Designing a minibinder against a phage tail protein

The target is a phage tail protein, possibly just one domain of it. The binding site spans several strands and the loops and short helices beside them.

Target sequence: MRRPIKYQIIKLSVTGAGSFPISAETDKAYKKVTGIQFNSTDSNALKDTVFSKFEIDSNEIFPDGFEVKLIQTGLEVTPNERFYKVDERAEGSTVAGSYKDAGNAAAYPYNAYIYLRLENRVDDEKASS

The starting binder, of 94 residues: DDAEEEYSNFKFLLTNYIVVAAQILKNPKKFKAKFIERTMEELEEAIEDFEEEVEENGEFDENDDDGFYASAEEIIKDGYQVLKELKELIKKNQ

A model of the two together, with the target as the first chain:
Amino acid sequence: MRRPIKYQIIKLSVTGAGSFPISAETDKAYKKVTGIQFNSTDSNALKDTVFSKFEIDSNEIFPDGFEVKLIQTGLEVTPNERFYKVDERAEGSTVAGSYKDAGNAAAYPYNAYIYLRLENRVDDEKASS
Amino acid sequence: DDAEEEYSNFKFLLTNYIVVAAQILKNPKKFKAKFIERTMEELEEAIEDFEEEVEENGEFDENDDDGFYASAEEIIKDGYQVLKELKELIKKNQ
């Protein structure tokens, strides 16, 4: 059985309070972005930390000032089930925005991860599996 | 294709469990002992699975590099480091 799902990972090394750009391109081989997941290695960092205008394919997913903790699912949920559901075009679309760290982490640096779930591989219809 | 999708899946799982482990290590009193033990087990399995995938089929990081991204070797190293720390935490609490 085939599973035409790819996970794309955007890693941010957050060195202190301030803005860190999010800039990525979705894999051209997949038609859709179906999920977004966010995690941080420092749970204290999430207090008052926000996205600044998170967009996929120029569509606003999270507005300026959207608290990152609002899309965090409990750690007891398996990783595959922690996705915030979206339905956006992949195929090389732009992922853009900023991560604004509020300065509340227990230690710096820490890592923040934005995971994209990509589905519907472009060439699956050609039976090239 | 299938190898790249499997690579991305194992990398996703490993980085997720590294994050969970890191959060436990920073504030272990927030977490039940069974959750900590389960996390240690899942992390160890995720490291082994990712290592095996990389060894068999190589790396597929073409579109995942955001300028801060480390190689599969660095992710695996981070995994083993937090695994070691979790094991020490579990021993200390016995």

All structures and binding effects here are inferred by computation, and none has been observed experimentally. The binder starts with its first helix lying across the site, from target Tyr30 past Tyr7, Tyr115 and Pro79 to Leu75 and Asp42. Each candidate is built from, and compared with, the best design so far, called the incumbent.

The first candidate changes binder glutamate 5 to leucine and alanine 22 to arginine. Glu5 rests against target Pro4, Ile5 and Tyr30, hydrogen-bonds to Tyr30 and forms a salt bridge with Arg121, while Ala22 sits against target Thr41. The candidate is far inferior by the score and is dropped. It cannot be placed reliably on the target, so its contacts are unknown. Lost polar pairing or crowding by arginine could be responsible.

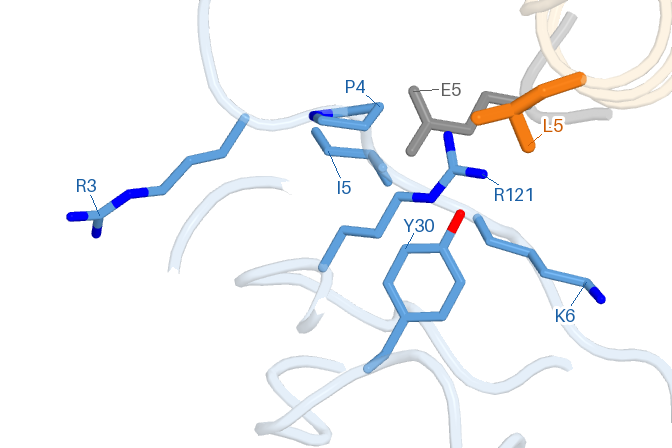
Binder glutamate 5 to leucine near target Pro4, Tyr30 and Arg121, with the old side chain gray, the new one orange and target residues blue. The close-ups each come from a single predicted structure, whose polar contacts are dashed; the description keeps to bonds found in a majority of the models.

Next, binder phenylalanine 68 goes to glutamine and tyrosine 69 to alanine. Both loop residues only graze target Lys11. Predicted binding is improved, and this becomes the incumbent. Ala69 has no lasting contact, but Gln68 lies against target Ile10, pairs backbone to backbone with Lys11, and hydrogen-bonds to the backbone of Pro21 and Ser23. Shedding the rings may let the loop settle along the strand, though neither substitution can be credited alone.

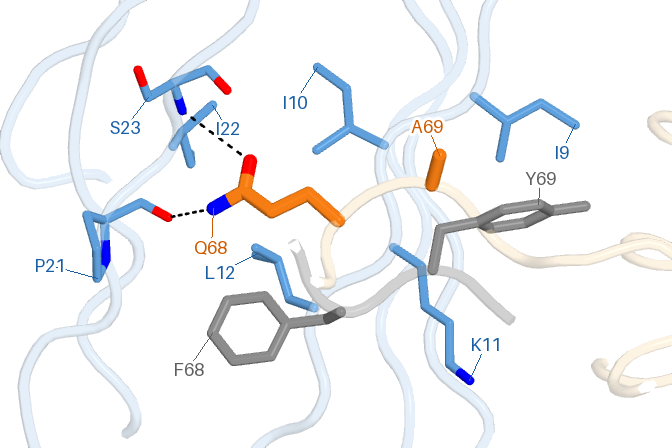
Binder phenylalanine 68 to glutamine and tyrosine 69 to alanine near target Ile10, Lys11, Pro21 and Ser23, with the old binder overlaid on the new pose.

Binder aspartate 2, salt-bridged to target Arg2, then goes to alanine. Predicted binding is essentially unchanged, so the incumbent stays. Ala2 just brushes target Arg121, while binder Glu6 takes over the bridge to Arg2, which may explain the tolerance.

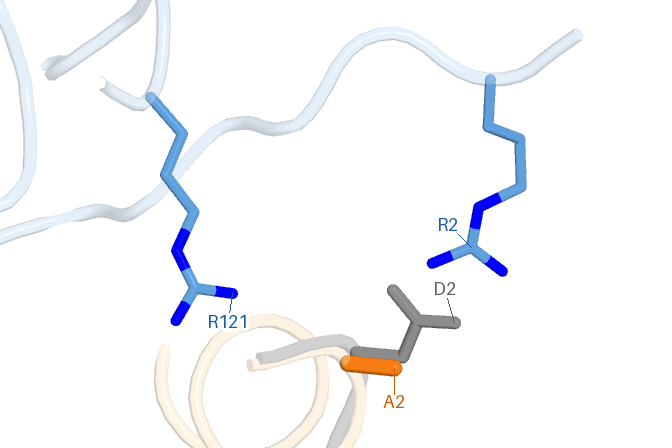
Binder aspartate 2 to alanine, with target Arg2 and Arg121.

Another candidate changes binder lysine 11, which leans on target Ile9, to arginine. It scores about level and is not kept. The arginine still meets Ile9 and adds a hydrogen bond to the backbone of target Tyr7. Either long, positive side chain seems adequate.

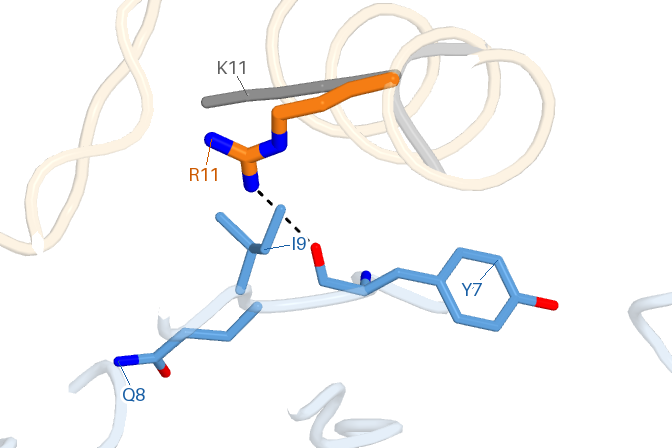
Binder lysine 11 to arginine, with target Tyr7, Gln8 and Ile9.

Binder aspartate 2 now goes to asparagine, and phenylalanine 12 to isoleucine. Asp2 pairs with target Arg2, and Phe12 nestles among target Tyr7, Pro79, Asn80, Phe83 and Tyr115. The pair is expected to reduce affinity and is discarded. Asn2 makes no stable contact, and Ile12 reaches only the tyrosines. Since alanine was tolerated at position 2, the underfilled pocket is the likelier cause.

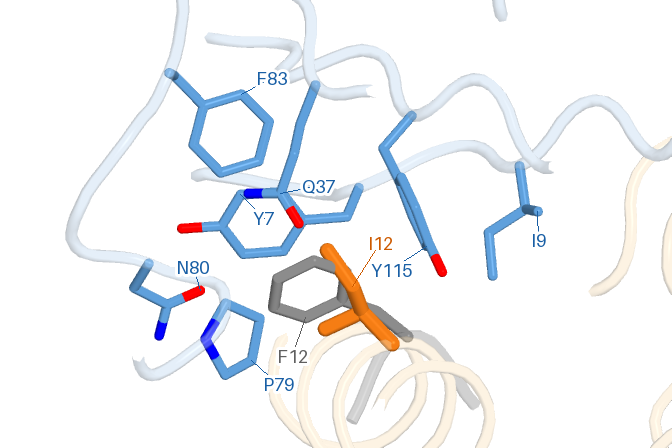
Binder phenylalanine 12 to isoleucine among target Tyr7, Pro79, Phe83 and Tyr115.

The next substitutions are binder threonine 15 to methionine and lysine 26 to tyrosine. Thr15 contacts target Tyr113 and Tyr115, hydrogen-bonding to the latter, and Lys26 forms a salt bridge with target Asp42. This candidate is inferior by the score and is set aside. Met15 touches target Ile9 and both tyrosines, while Tyr26 lies against target Asn44 and Ala106 and hydrogen-bonds to Asn44. The original polar links are gone, but the added bulk at either position could also be the cause.

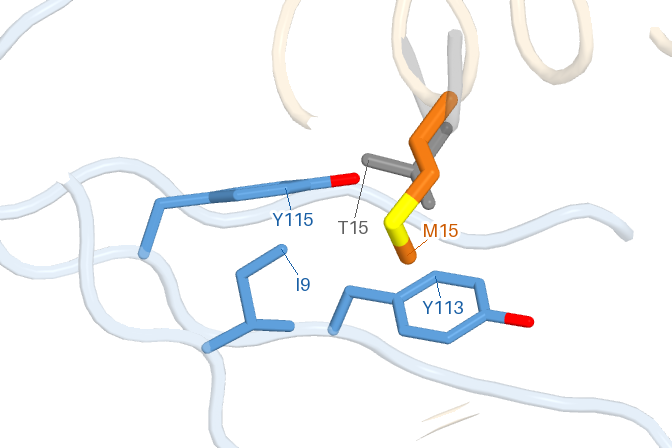
Binder threonine 15 to methionine beside target Ile9, Tyr113 and Tyr115.

Binder phenylalanine 35 then goes to leucine and alanine 70 to proline. Phe35, in the second helix, covers target Leu75 and Glu76, while Ala70, in the loop, skims target Lys11. Predicted binding is greatly improved, giving a new incumbent. Leu35 keeps the contact with Glu76, and Pro70 presses against target Ile9 and Lys11. Proline may stiffen the loop while adding nonpolar contact, and leucine may fit more easily, but their contributions cannot be separated.

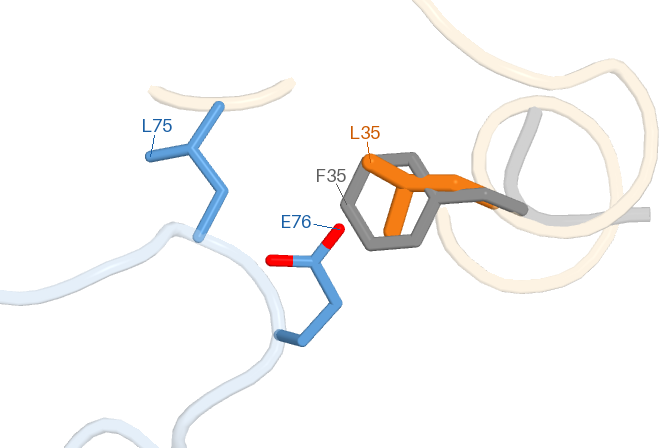
Binder phenylalanine 35 to leucine, with target Leu75 and Glu76.

The following candidate changes only binder phenylalanine 12, in its largely aromatic pocket, to valine. Predicted binding is reduced, and phenylalanine stays. Val12 touches target Tyr7, Ile9, Pro79 and Tyr115 but misses Asn80 and Phe83, and binder Glu5 loses its hold on target Pro4 and Tyr30. Like isoleucine, valine appears too short to reach across the pocket.

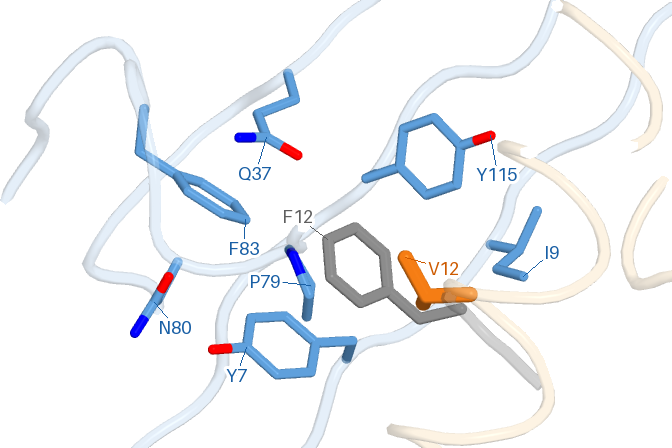
Binder phenylalanine 12 to valine among target Tyr7, Ile9, Pro79, Phe83 and Tyr115.

Next come binder glutamine 23 to tyrosine and arginine 38 to leucine. Gln23 hydrogen-bonds to the backbone of target Ser40 and lies against Ser43 and Leu75, while Arg38 lightly touches target Glu76. Affinity is expected to fall sharply, so neither is kept. Tyr23 preserves the glutamine's contacts and adds a hydrogen bond to target Gln72. Leu38 makes no lasting contact, and binder Leu35 loses Glu76. Removing a positive charge near that glutamate may matter, but the contacts do not clearly explain so large a loss.

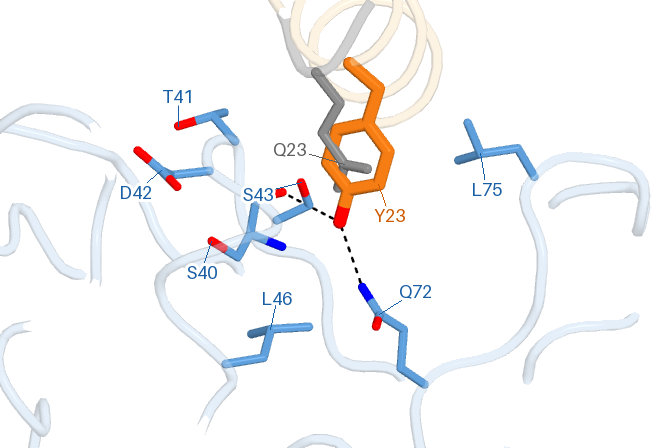
Binder glutamine 23 to tyrosine near target Ser40, Ser43, Gln72 and Leu75.

Binder leucine 13, which rests on target Pro79, then goes to alanine. The result is inferior by the score and is dropped. Ala13 falls short of the target, binder Tyr17 also leaves Pro79, and binder Asn16 loses its hydrogen bonds to target Asn39 and Arg82. So small a side chain may let this stretch of helix shift.

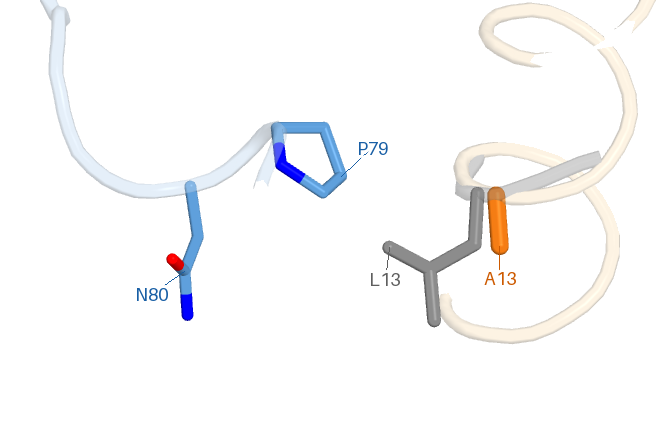
Binder leucine 13 to alanine, with target Pro79 and Asn80.

In the loop, binder glutamine 68 goes to methionine and alanine 69 to glycine. Gln68 holds target Ile10, Lys11, Pro21 and Ser23, and Ala69 grazes target Ile9. Predicted binding hardly moves, and the incumbent stands. Gly69 remains peripheral. Met68 keeps the Ile10 contact and the backbone pairing with Lys11 but loses the bonds to Pro21 and Ser23, which suggests those bonds are dispensable.

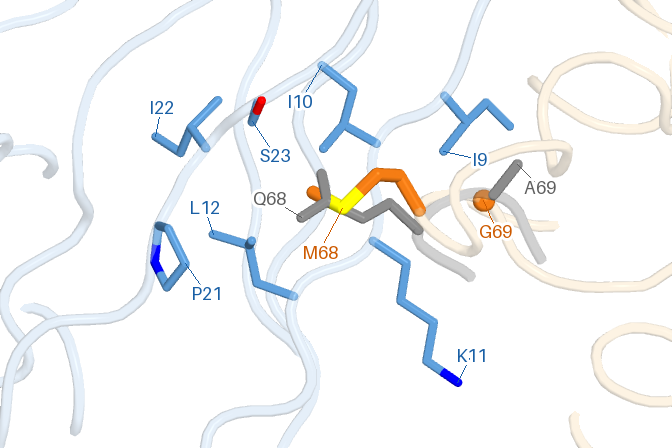
Binder glutamine 68 to methionine and alanine 69 to glycine near target Ile10, Lys11, Pro21 and Ser23.

Binder valine 20, which contacts target Leu75, now goes to aspartate. This candidate is far superior by the score and becomes the incumbent. Asp20 still meets Leu75 and forms a salt bridge with target Arg82, while binder Ile24 also comes to rest on Leu75. The likely reason is that aspartate, close to valine in size, supplies a countercharge without sacrificing packing.

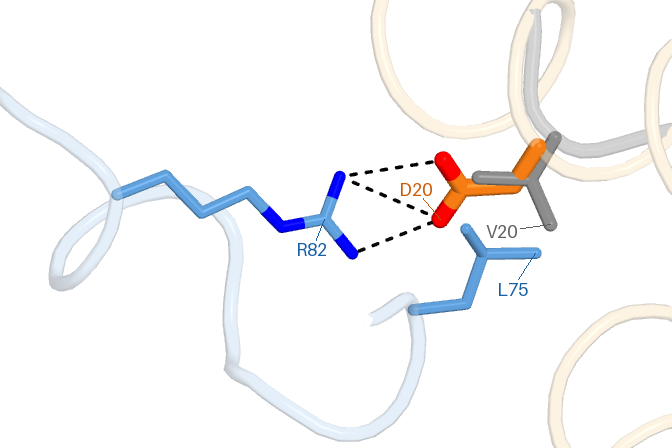
Binder valine 20 to aspartate, with target Leu75 and Arg82.

The next candidate changes binder threonine 15 to valine and aspartate 78 to glutamate. Thr15 sits against target Tyr113 and Tyr115, whereas Asp78, in the third helix, has no regular partner. Predicted binding is about the same, and neither is adopted. Val15 touches both tyrosines and target Ile9, and Glu78 only skims target Asn111 and Tyr113. A compact shape may matter more at position 15 than a hydroxyl.

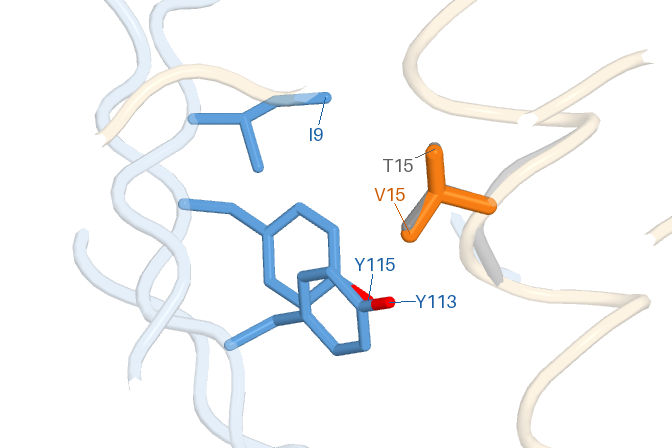
Binder threonine 15 to valine beside target Ile9, Tyr113 and Tyr115.

Binder asparagine 9 then goes to glutamate and lysine 26 to leucine. Asn9 lies against target Tyr7, and Lys26 by now only brushes target Asp42. The score shows no clear difference, so the incumbent remains. Glu9 keeps the Tyr7 contact and Leu26 rests against Asp42, suggesting that position 26 does not need its charge.

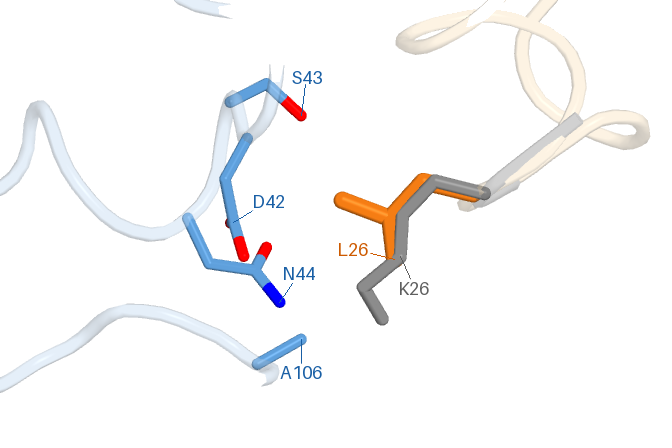
Binder lysine 26 to leucine near target Asp42, Ser43 and Asn44.

Binder asparagine 9 goes to glutamate again, this time with aspartate 65 to glutamine. Asn9 contacts target Tyr7, while Asp65, in the loop, has no settled partner. Expected affinity is unchanged, and the pair is left behind. Glu9 again meets Tyr7, and Gln65 grazes target Glu25. Neither seems to add a meaningful interaction.

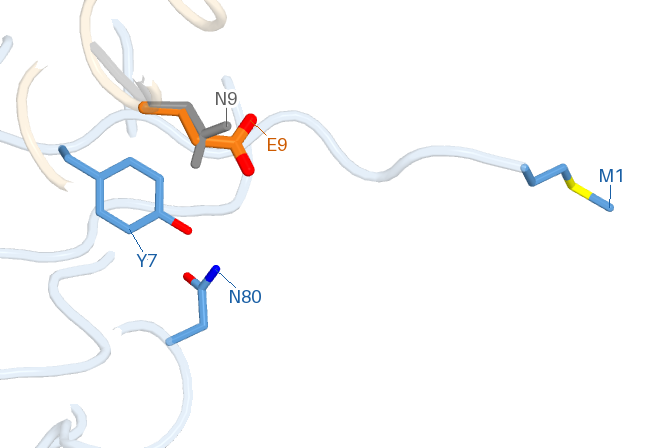
Binder asparagine 9 to glutamate, with target Met1, Tyr7 and Asn80.

Nearby, binder aspartate 64 goes to glutamine and aspartate 66 to histidine. Asp64 stays clear of the target, and Asp66 lightly touches target Ser23 and Ala24. The candidate scores much like the incumbent, which is retained. Gln64 still finds no partner, and His66 merely extends the glancing contact to target Glu25. This part of the loop probably contributes little.

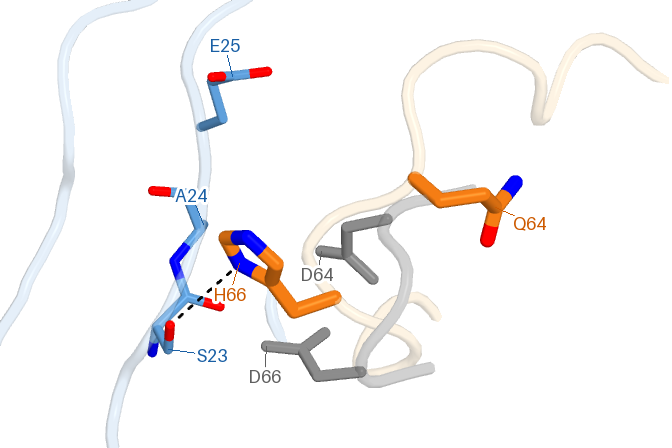
Binder aspartate 64 to glutamine and aspartate 66 to histidine near target Ser23, Ala24 and Glu25.

Back in the first helix, binder glutamate 4 goes to histidine and leucine 13 to glutamate. Glu4 forms a salt bridge with target Lys6 but sits near the similarly charged Asp27, and Leu13 rests on target Pro79. Predicted binding is roughly unchanged, so neither is carried forward. His4 hydrogen-bonds to target Tyr30, and Glu13 makes no lasting contact. Relief of repulsion at position 4 might offset a loss at 13, or glutamate's length might support the helix's position better than alanine does.

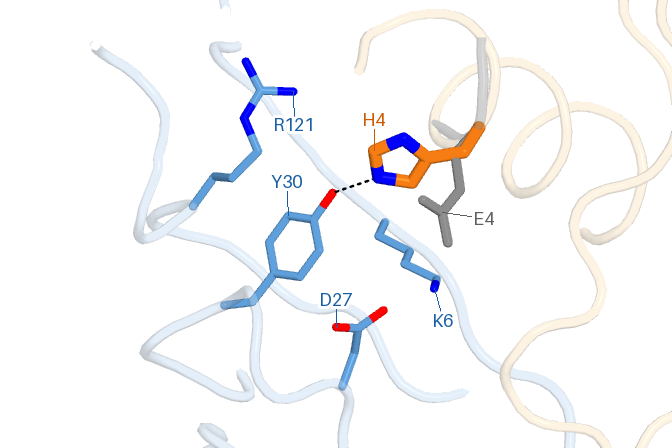
Binder glutamate 4 to histidine, with target Lys6, Asp27, Tyr30 and Arg121.

Binder phenylalanine 12 then goes to tryptophan and aspartate 20 to tyrosine. Phe12 fills its pocket, and Asp20 touches target Leu75 and pairs with Arg82. Predicted binding is greatly reduced, and the incumbent stays. Trp12 keeps the pocket contacts and hydrogen-bonds to target Gln37. Tyr20 lies against Leu75 and Arg82, hydrogen-bonding to Arg82 and the backbone of target Val77, but the salt bridge is gone. Binder Asn16, Leu35 and Arg38 also lose contacts. The missing charge is a plausible cause, although crowding by either ring could contribute.

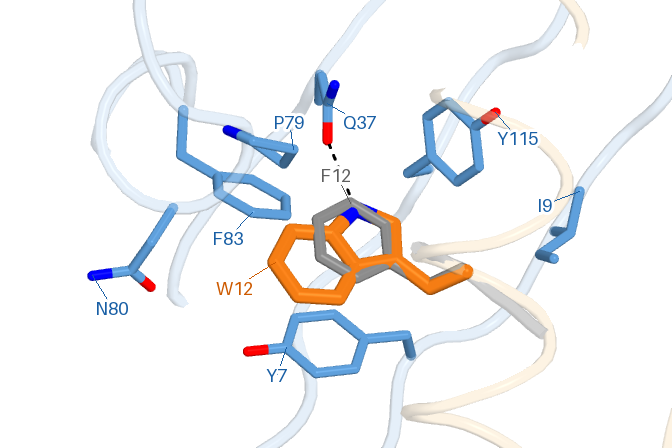
Binder phenylalanine 12 to tryptophan among target Tyr7, Gln37, Pro79, Phe83 and Tyr115.

The best design overall therefore carries phenylalanine 68 to glutamine, tyrosine 69 to alanine, phenylalanine 35 to leucine, alanine 70 to proline and valine 20 to aspartate. It is far superior to the start by the score, and its interface is predicted with confidence.

Final sequence: DDAEEEYSNFKFLLTNYIVDAAQILKNPKKFKAKLIERTMEELEEAIEDFEEEVEENGEFDENDDDGQAPSAEEIIKDGYQVLKELKELIKKNQ

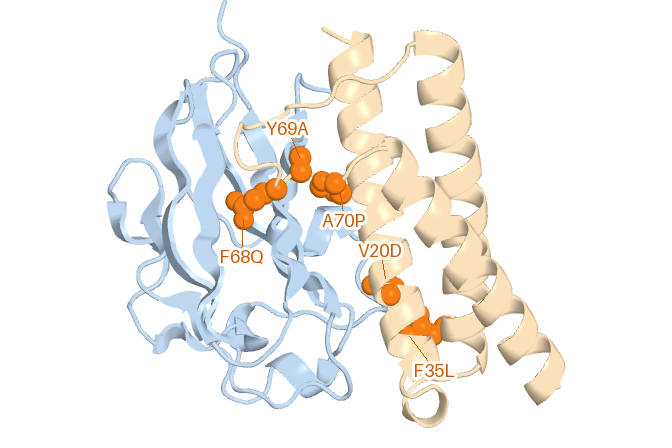
The final complex, with the target pale blue, the binder pale orange and side chains that differ from the start as orange spheres.

For this target, the predictions favor a helix anchored by phenylalanine at binder position 12, amid target Tyr7, Pro79, Phe83 and Tyr115, and by aspartate at 20, facing target Arg82. Between them, they favor compact threonine or valine at 15 and something longer than alanine at 13. Binder Asn16 hydrogen-bonds to target Gln37, Asn39 and Arg82, though it is never varied. They also favor Leu35 by target Leu75 and Glu76, together with a loop that pairs its backbone with target Lys11 at position 68, stays small at 69 and has proline at 70. Binder positions 2, 9, 11 and 64 to 66 look tolerant.

The predictions argue against short, branched side chains at 12. On the weaker evidence of paired substitutions, they also discourage replacing Glu5 or Arg38 with leucine, or enlarging positions 12, 15, 20, 22 and 23, even when the larger residue makes new contacts.